Varying a minibinder against archaeal prefoldin subunit beta

The target was the beta subunit of archaeal prefoldin, a chaperone that captures unfolded proteins. The site lay along its helices, where a few nonpolar side chains sat among polar and charged ones.

The target sequence, which may cover only part of the protein: MLPNSLLKQPVGAIRISEEASAEEIQSLARELQILRSQIQTISSQNSEYGITVEALSNQDPERPVYRSLGNILLEVDDRQSLESELKDAQDALKEHLSRLVEREESIRKRYEEMVESYERA

The 65-residue starting binder: MTELEKRIFERLRELGIDLDRVVDEFIFTKNNPKVDYYRVIVFYILVEDGGEHRTGMVIFRIKKN

Folding the sequences together gives this model.
Amino acid sequence: MLPNSLLKQPVGAIRISEEASAEEIQSLARELQILRSQIQTISSQNSEYGITVEALSNQDPERPVYRSLGNILLEVDDRQSLESELKDAQDALKEHLSRLVEREESIRKRYEEMVESYERA
Amino acid sequence: MTELEKRIFERLRELGIDLDRVVDEFIFTKNNPKVDYYRVIVFYILVEDGGEHRTGMVIFRIKKN
Repeated sequence: MLPNSLLKQPVGAIRISEEASAEEIQSLARELQILRSQIQTISSQNSEYGITVEALSNQDPERPVYRSLGNILLEVDDRQSLESELKDAQDALKEHLSRLVEREESIRKRYEEMVESYERA
Repeated sequence: MTELEKRIFERLRELGIDLDRVVDEFIFTKNNPKVDYYRVIVFYILVEDGGEHRTGMVIFRIKKN
């Protein structure tokens, strides 16, 4: 099941007033900054999960694998189940990253259009 | 809201995530017909005191009825 789009899809610029438009431009700029930070975070997590899945797949089957739970390391009793979990997490990260990139492109386009419109007073 | 979505948000609360501070979340649900659970991955954004945004990711299972 795809996640609901809880985020608004921006529609083209809606003109209210110059003061309201300037504030909306600043709001979009802040939203872009947050979104780009998220993209960096999710991209980094995706890379880390990829490295972890690879390491787990190549680990000597006779050596134990541990996972962290708070301050405790717990021995993994079902490595195939852990590998499946990590692969599912990586798939979710890839899908999330793709949606964030699409949203960033959409908001950036709206921001640029709104700035252009505002400047053509 | 579906029953599964209610259970997902209840689980987030149990995990200590302050839902009143959550400003955005993305929920991914994997339904493997060979197991008796859904695997759920949630990405969320919180607003901390002072307005700073913080992201998180949690993974858990919700047992199928």

The binder faced the helices with three beta strands. Each mutant was made from the template, meaning the best design up to that point, and compared with it. Residues belong to the binder unless labeled as the target's. All structures and binding effects described here were computed, and none is an experimental measurement.

1. The first mutant was F28→T + I59→S. On strand 1, F28 lay against target A92, E95 and H96, while I59 on strand 3 only grazed target Y49, E85 and A89. Predicted affinity fell sharply, and no reliable bound structure emerged. Removing the broad aromatic ring was a plausible cause, although the two mutations were not separated.

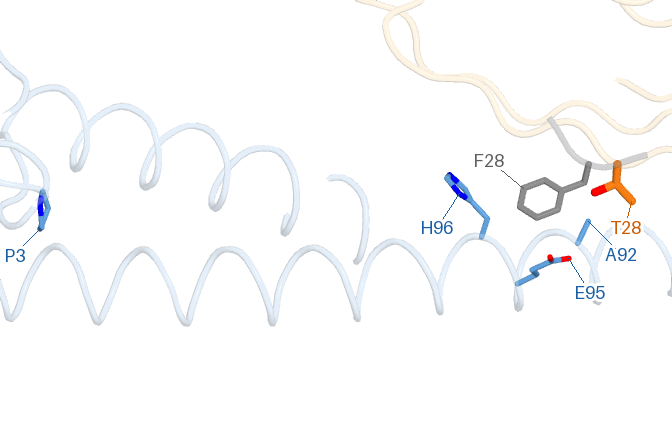
F28→T near target P3, A92, E95 and H96, with the old side chain in gray, the new one in orange and target residues in blue. Dashes in these pictures mark polar contacts in a single prediction; some don't hold up in repeat predictions, and the text doesn't count them.

2. F26→L changed a strand 1 ring that rested on target H96. The calculation strongly disfavored it and could not place the binder with confidence. Leucine is also hydrophobic, so the trouble may have been how its shape fitted this spot.

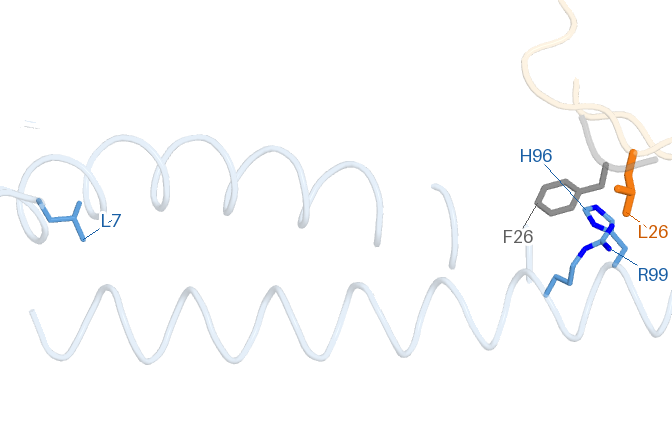
F26→L beside target L7, H96 and R99.

3. E25→F + T29→I put hydrophobic side chains at two strand 1 positions that had no lasting contact with the target. This mutant was inferior by the score. Neither new residue found a steady partner, and although T55 gained contact with target T41, the contacts did not explain the loss.

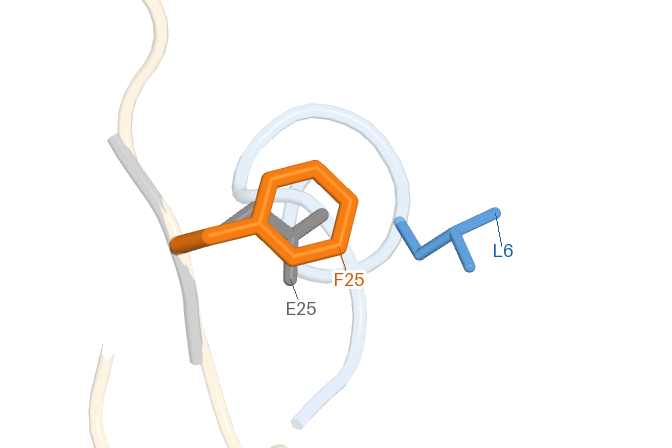
E25→F shown with target L6.

4. K30→H replaced the strand 1 lysine that formed a salt bridge with target D88. The result was a large predicted loss, with the binder's placement left uncertain. Histidine is shorter and mostly uncharged, and either the missing bridge or an awkward fit of its ring could have been responsible.

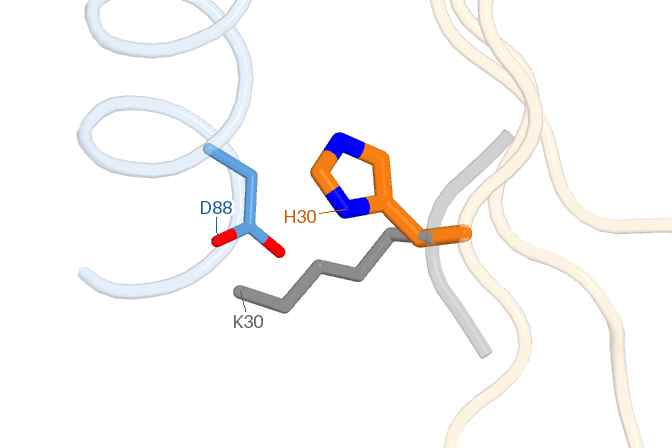
K30→H next to target D88.

5. On strand 3, M57→V altered a side chain nestled against target Y49 and L93. It was predicted to impair binding severely, and no trustworthy complex was obtained. Short, branched valine probably could not cover the distance spanned by the flexible methionine.

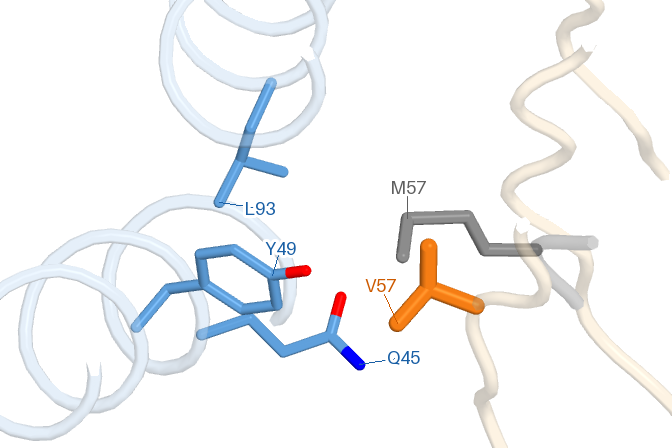
M57→V with target Q45, Y49 and L93.

6. E25→S + H53→M combined a position lacking any steady target partner with a strand 3 histidine that leaned on target I34. Predicted affinity was essentially unchanged, and the template was kept. S25 also lacked a partner and M53 merely brushed target I34, which suggested that the histidine's contact contributed little.

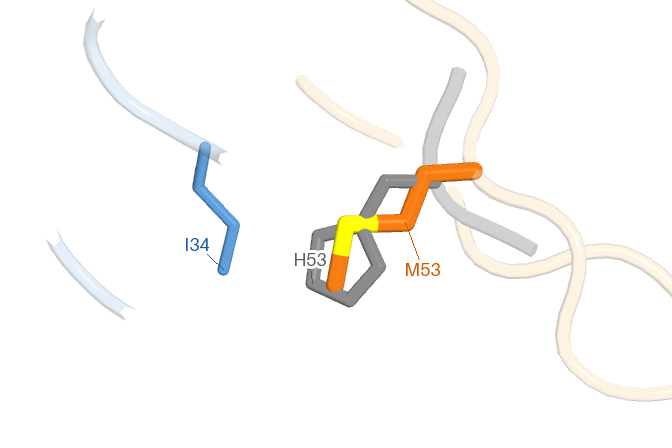
H53→M beside target I34.

7. F28→Y + F43→Q changed two rings that shared target A92 and H96. F28 also touched target E95, while F43, on strand 2, reached target I42 and L93. The pair was far inferior by the score and gave no dependable binding arrangement. Placing a polar amide on a largely nonpolar patch was a likely cost, but the added hydroxyl at position 28 may also have mattered.

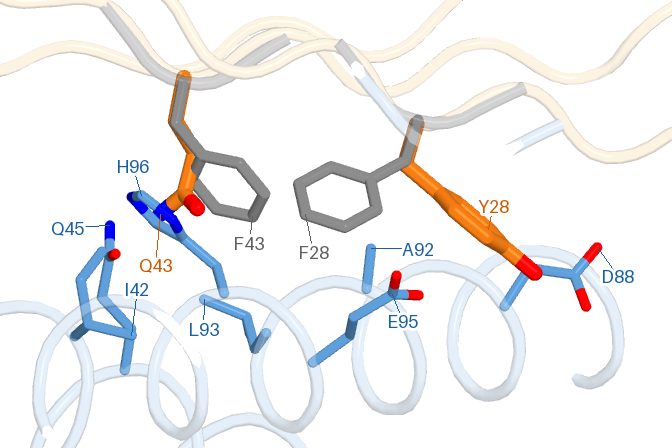
F28→Y + F43→Q laid onto the earlier design's pose, with target I42, Q45, D88, A92, L93, E95 and H96.

8. F26→Y added a hydroxyl to the ring lying on target H96. Predicted affinity rose, and this mutant became the template. Y26 kept that contact and extended to target R99, while T55 picked up target T41. A slightly longer side chain with a polar tip may have suited the charged surroundings of the arginine.

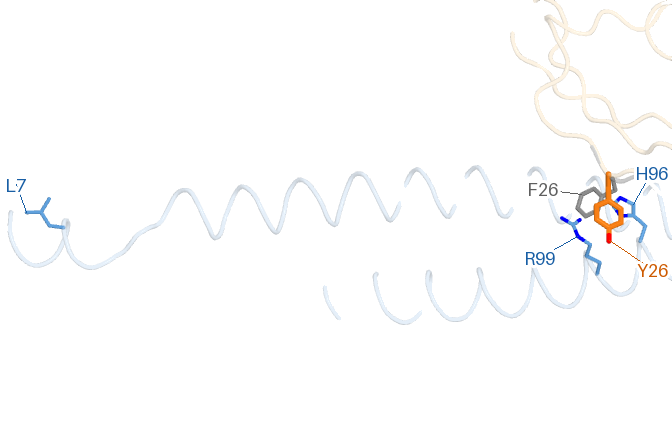
F26→Y alongside target L7, H96 and R99.

9. Next came Y26→T + I45→L. Y26 had been touching target H96 and R99, and I45 on strand 2 had been touching target Q38. The calculation favored the pair, and both mutations were carried forward. T26 retained only target H96, while L45 reached target I34 as well as Q38. F28 gained contact with target R99, and K30 lost its salt bridge to target D88 but stayed against it. Leucine's different branching may have extended the nonpolar packing while F28 made up for the departed ring, though neither mutation could be credited alone.

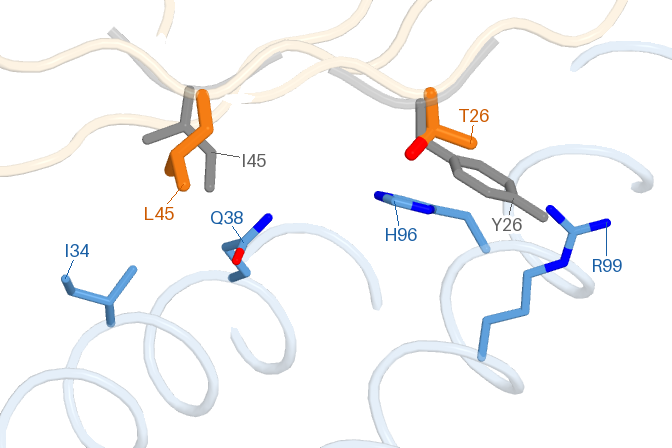
Y26→T + I45→L with target I34, Q38, H96 and R99.

10. L45→F enlarged the side chain that now lay on target I34 and Q38. Predicted affinity dropped steeply. F45 touched the same two residues, but T55 lost its contact with target Q38. The rigid ring may have crowded this end of the interface, since having the same partners does not guarantee an equally good fit.

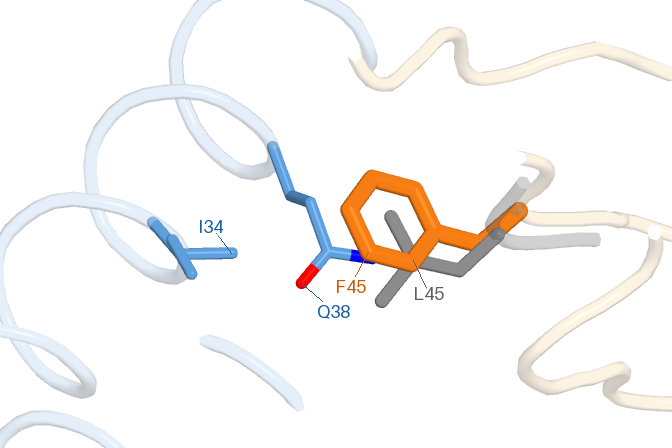
L45→F against target I34 and Q38.

11. D24→E + R39→K preserved both charges. D24 on strand 1 only just reached target R103, whereas R39 on strand 2 hydrogen-bonded to target S84, lay along E85 and D88, and made a salt bridge with the latter. The mutant was heavily disfavored by the calculation. New salt bridges joined E24 to target R103 and K30 to target D88. K39 kept the arginine's polar bonds but lost its packing, and R61 lost a hydrogen bond to target S81. Those losses may have outweighed the added charge pairs.

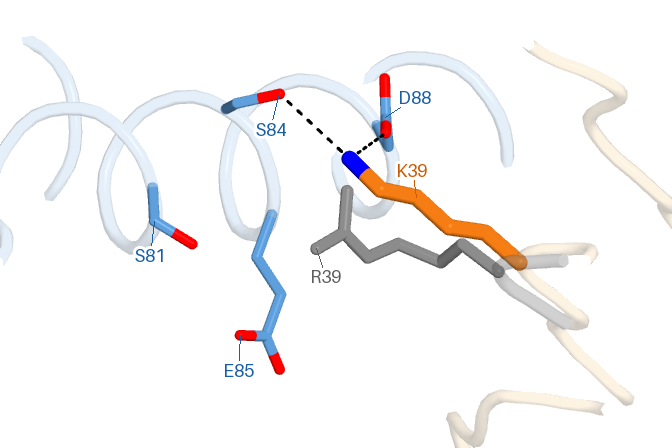
R39→K among target S81, S84, E85 and D88.

12. T26→Q + F43→M replaced the threonine on target H96 and the ring spanning target I42, A92, L93 and H96. Together they were predicted to impair binding. Q26 added a hydrogen bond to target R99 and K30 regained its salt bridge, but M43 no longer reached target I42. F28 also parted from target R99, and L45 from target I34. Thinner packing seemed the likely cause, with each mutation's share unresolved.

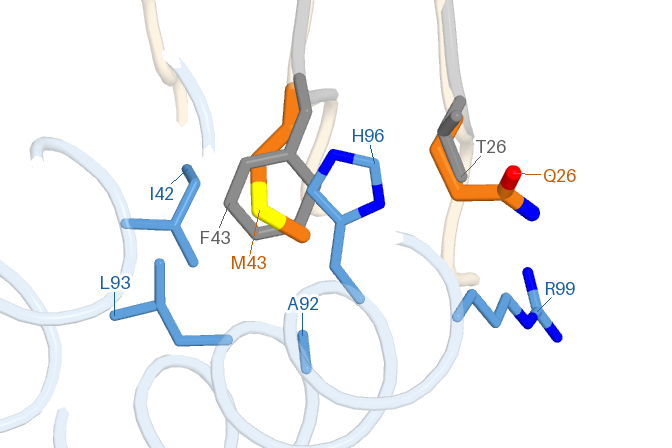
T26→Q + F43→M with target I42, A92, L93, H96 and R99.

13. In F28→R + T55→Y, the outgoing phenylalanine covered target A92, E95, H96 and R99, and the strand 3 threonine touched target Q38 and T41. A large predicted loss followed, and the binder shifted. R28 stayed on target A92 and formed a salt bridge with E95. Y55 met target I42, L93 and H96 and made several hydrogen bonds, while F43 lost target I42 and A92. The tyrosine may have competed for the patch under F43, compounding the removal of the ring at position 28.

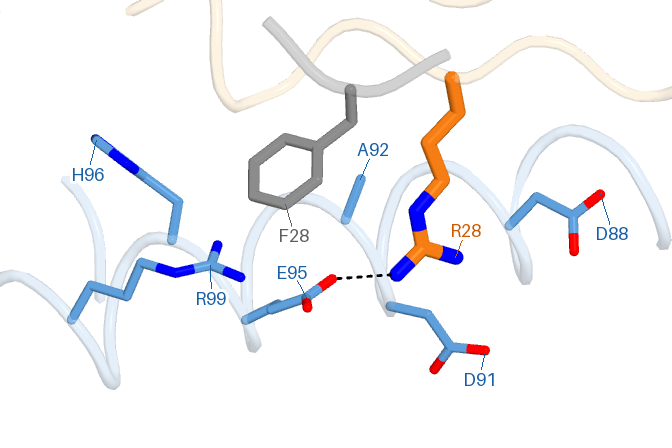
F28→R with target D88, D91, A92, E95, H96 and R99.

14. T26→D + T29→V exchanged two strand 1 threonines, the first resting on target H96 and the second without a regular partner. The mutant was level with the template by the score and was not kept. D26 stayed against target H96, hydrogen-bonded to it and made a salt bridge with target R99, while V29 remained unengaged. The cost of drawing a charged group out of water may have offset the new bonds.

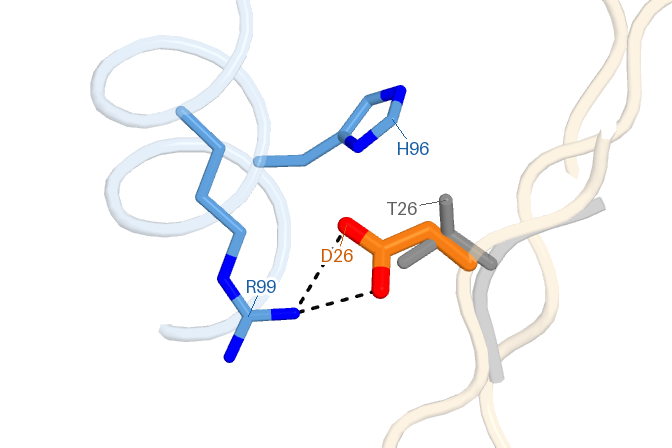
T26→D beside target H96 and R99.

15. K30→L removed the charge from a lysine that, in this template, simply lay against target D88. There was no clear predicted gain or loss, so the lysine stayed. Leucine made the same contact, implying that a positive charge here was dispensable, at least in this background.

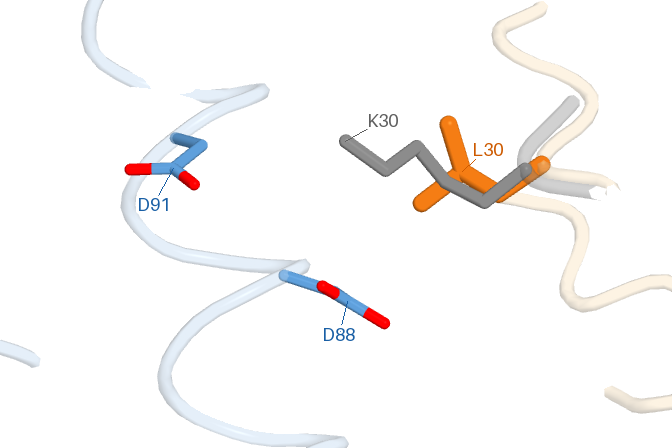
K30→L near target D88 and D91.

16. M57→T put a small polar residue where methionine met target Y49 and L93. Predicted affinity fell. T57 hydrogen-bonded to target Q45 but gave up both original partners, and K30, I41 and T55 each lost some packing. As with valine, insufficient reach was the probable explanation.

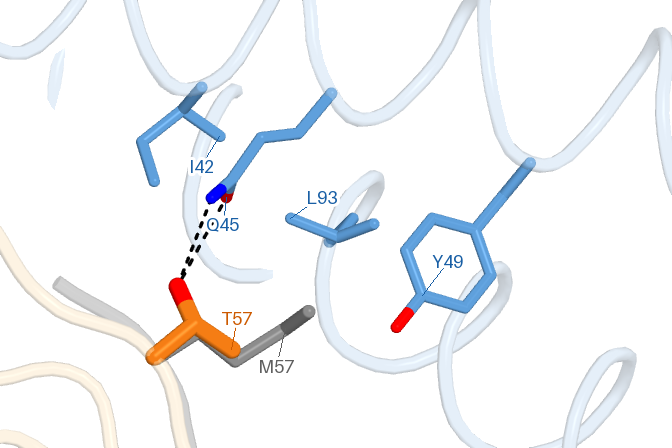
M57→T with target I42, Q45, Y49 and L93.

17. I59→N introduced an amide in place of the isoleucine that skimmed target Y49, E85 and A89. The calculation showed no real preference, leaving the template as it was. N59 hydrogen-bonded to the backbone of target E85, K30 bridged to target D88, and I41 reached target A89. These additions may have done no more than replace interactions with water.

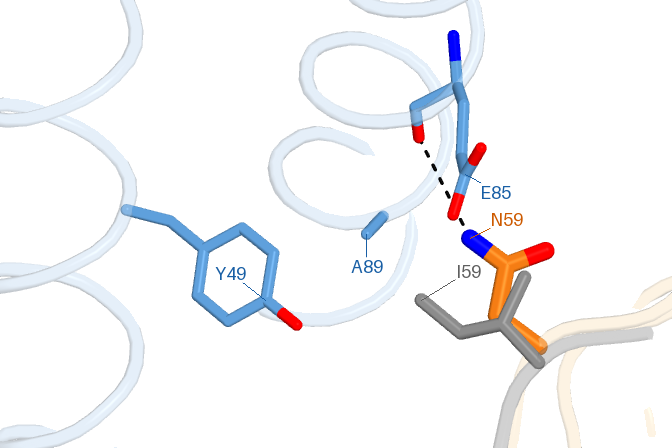
I59→N near target Y49, E85 and A89.

18. F28→N changed only the ring spread over target A92, E95, H96 and R99. It was predicted to impair binding greatly. The binder moved, with N28 hydrogen-bonding to target D88 and D24 engaging target H96 and R99, while T26 lost target H96 and L45 lost target I34. The ring had probably helped to hold the strands in position along the helices.

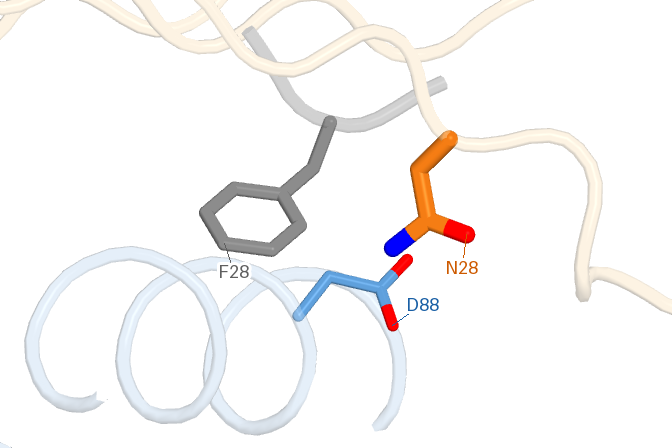
F28→N and target D88, with the old binder laid onto the new pose.

19. K30→R + I41→A altered two residues touching target D88, of which I41, on strand 2, also rested on target A92. The mutant was far inferior by the score, and its bound position could not be established. Alanine may have left a gap in the packing, although an effect of the bulkier arginine could not be excluded.

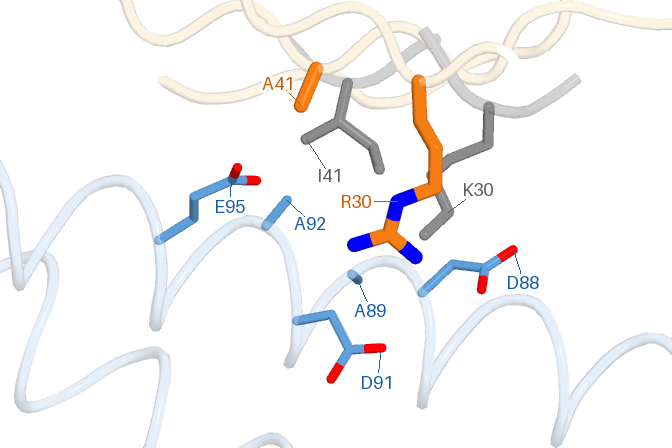
K30→R + I41→A with target D88, A89, D91, A92 and E95.

The best design overall was mutant 9, which differed from the start by F26→T + I45→L. It was far superior to the starting binder by the score, and its interface was predicted with confidence.

Its sequence: MTELEKRIFERLRELGIDLDRVVDETIFTKNNPKVDYYRVIVFYLLVEDGGEHRTGMVIFRIKKN

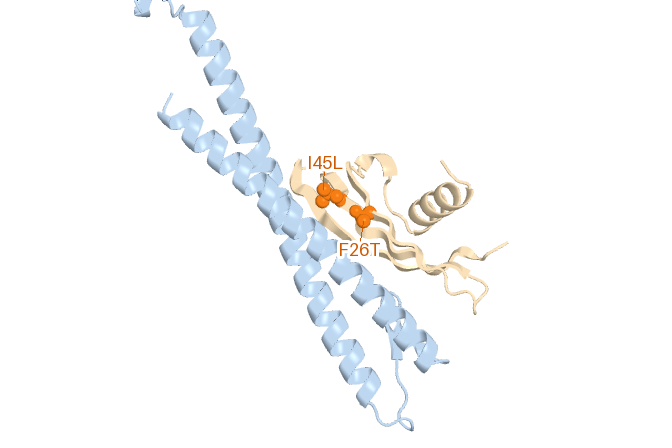
The whole final complex, with the target in pale blue, the binder in pale orange and the side chains changed by F26→T + I45→L as orange spheres.

For this target, the predictions favored close nonpolar packing across all three strands. At the center they preferred phenylalanines at positions 28 and 43, over target A92, H96 and their neighbors, and a long, flexible methionine at 57 reaching target Y49 and L93. Single mutations supported F28 and M57. The case for F43, for I41 on target D88 and A92, and for R39 along target S84, E85 and D88 rested on double mutants. Near target I34 and Q38, position 45 did best with leucine, in company with T26, and much worse with phenylalanine.

Position 26 accepted tyrosine and, in double mutants, threonine or aspartate, although leucine was strongly disfavored. Positions 53 and 59 appeared more forgiving, and position 30 tolerated leucine in the later template but not histidine in the starting one. The calculations argued against shortening the central side chains or making them polar, and against trading packing for extra hydrogen bonds or salt bridges, which repeatedly appeared without any predicted gain.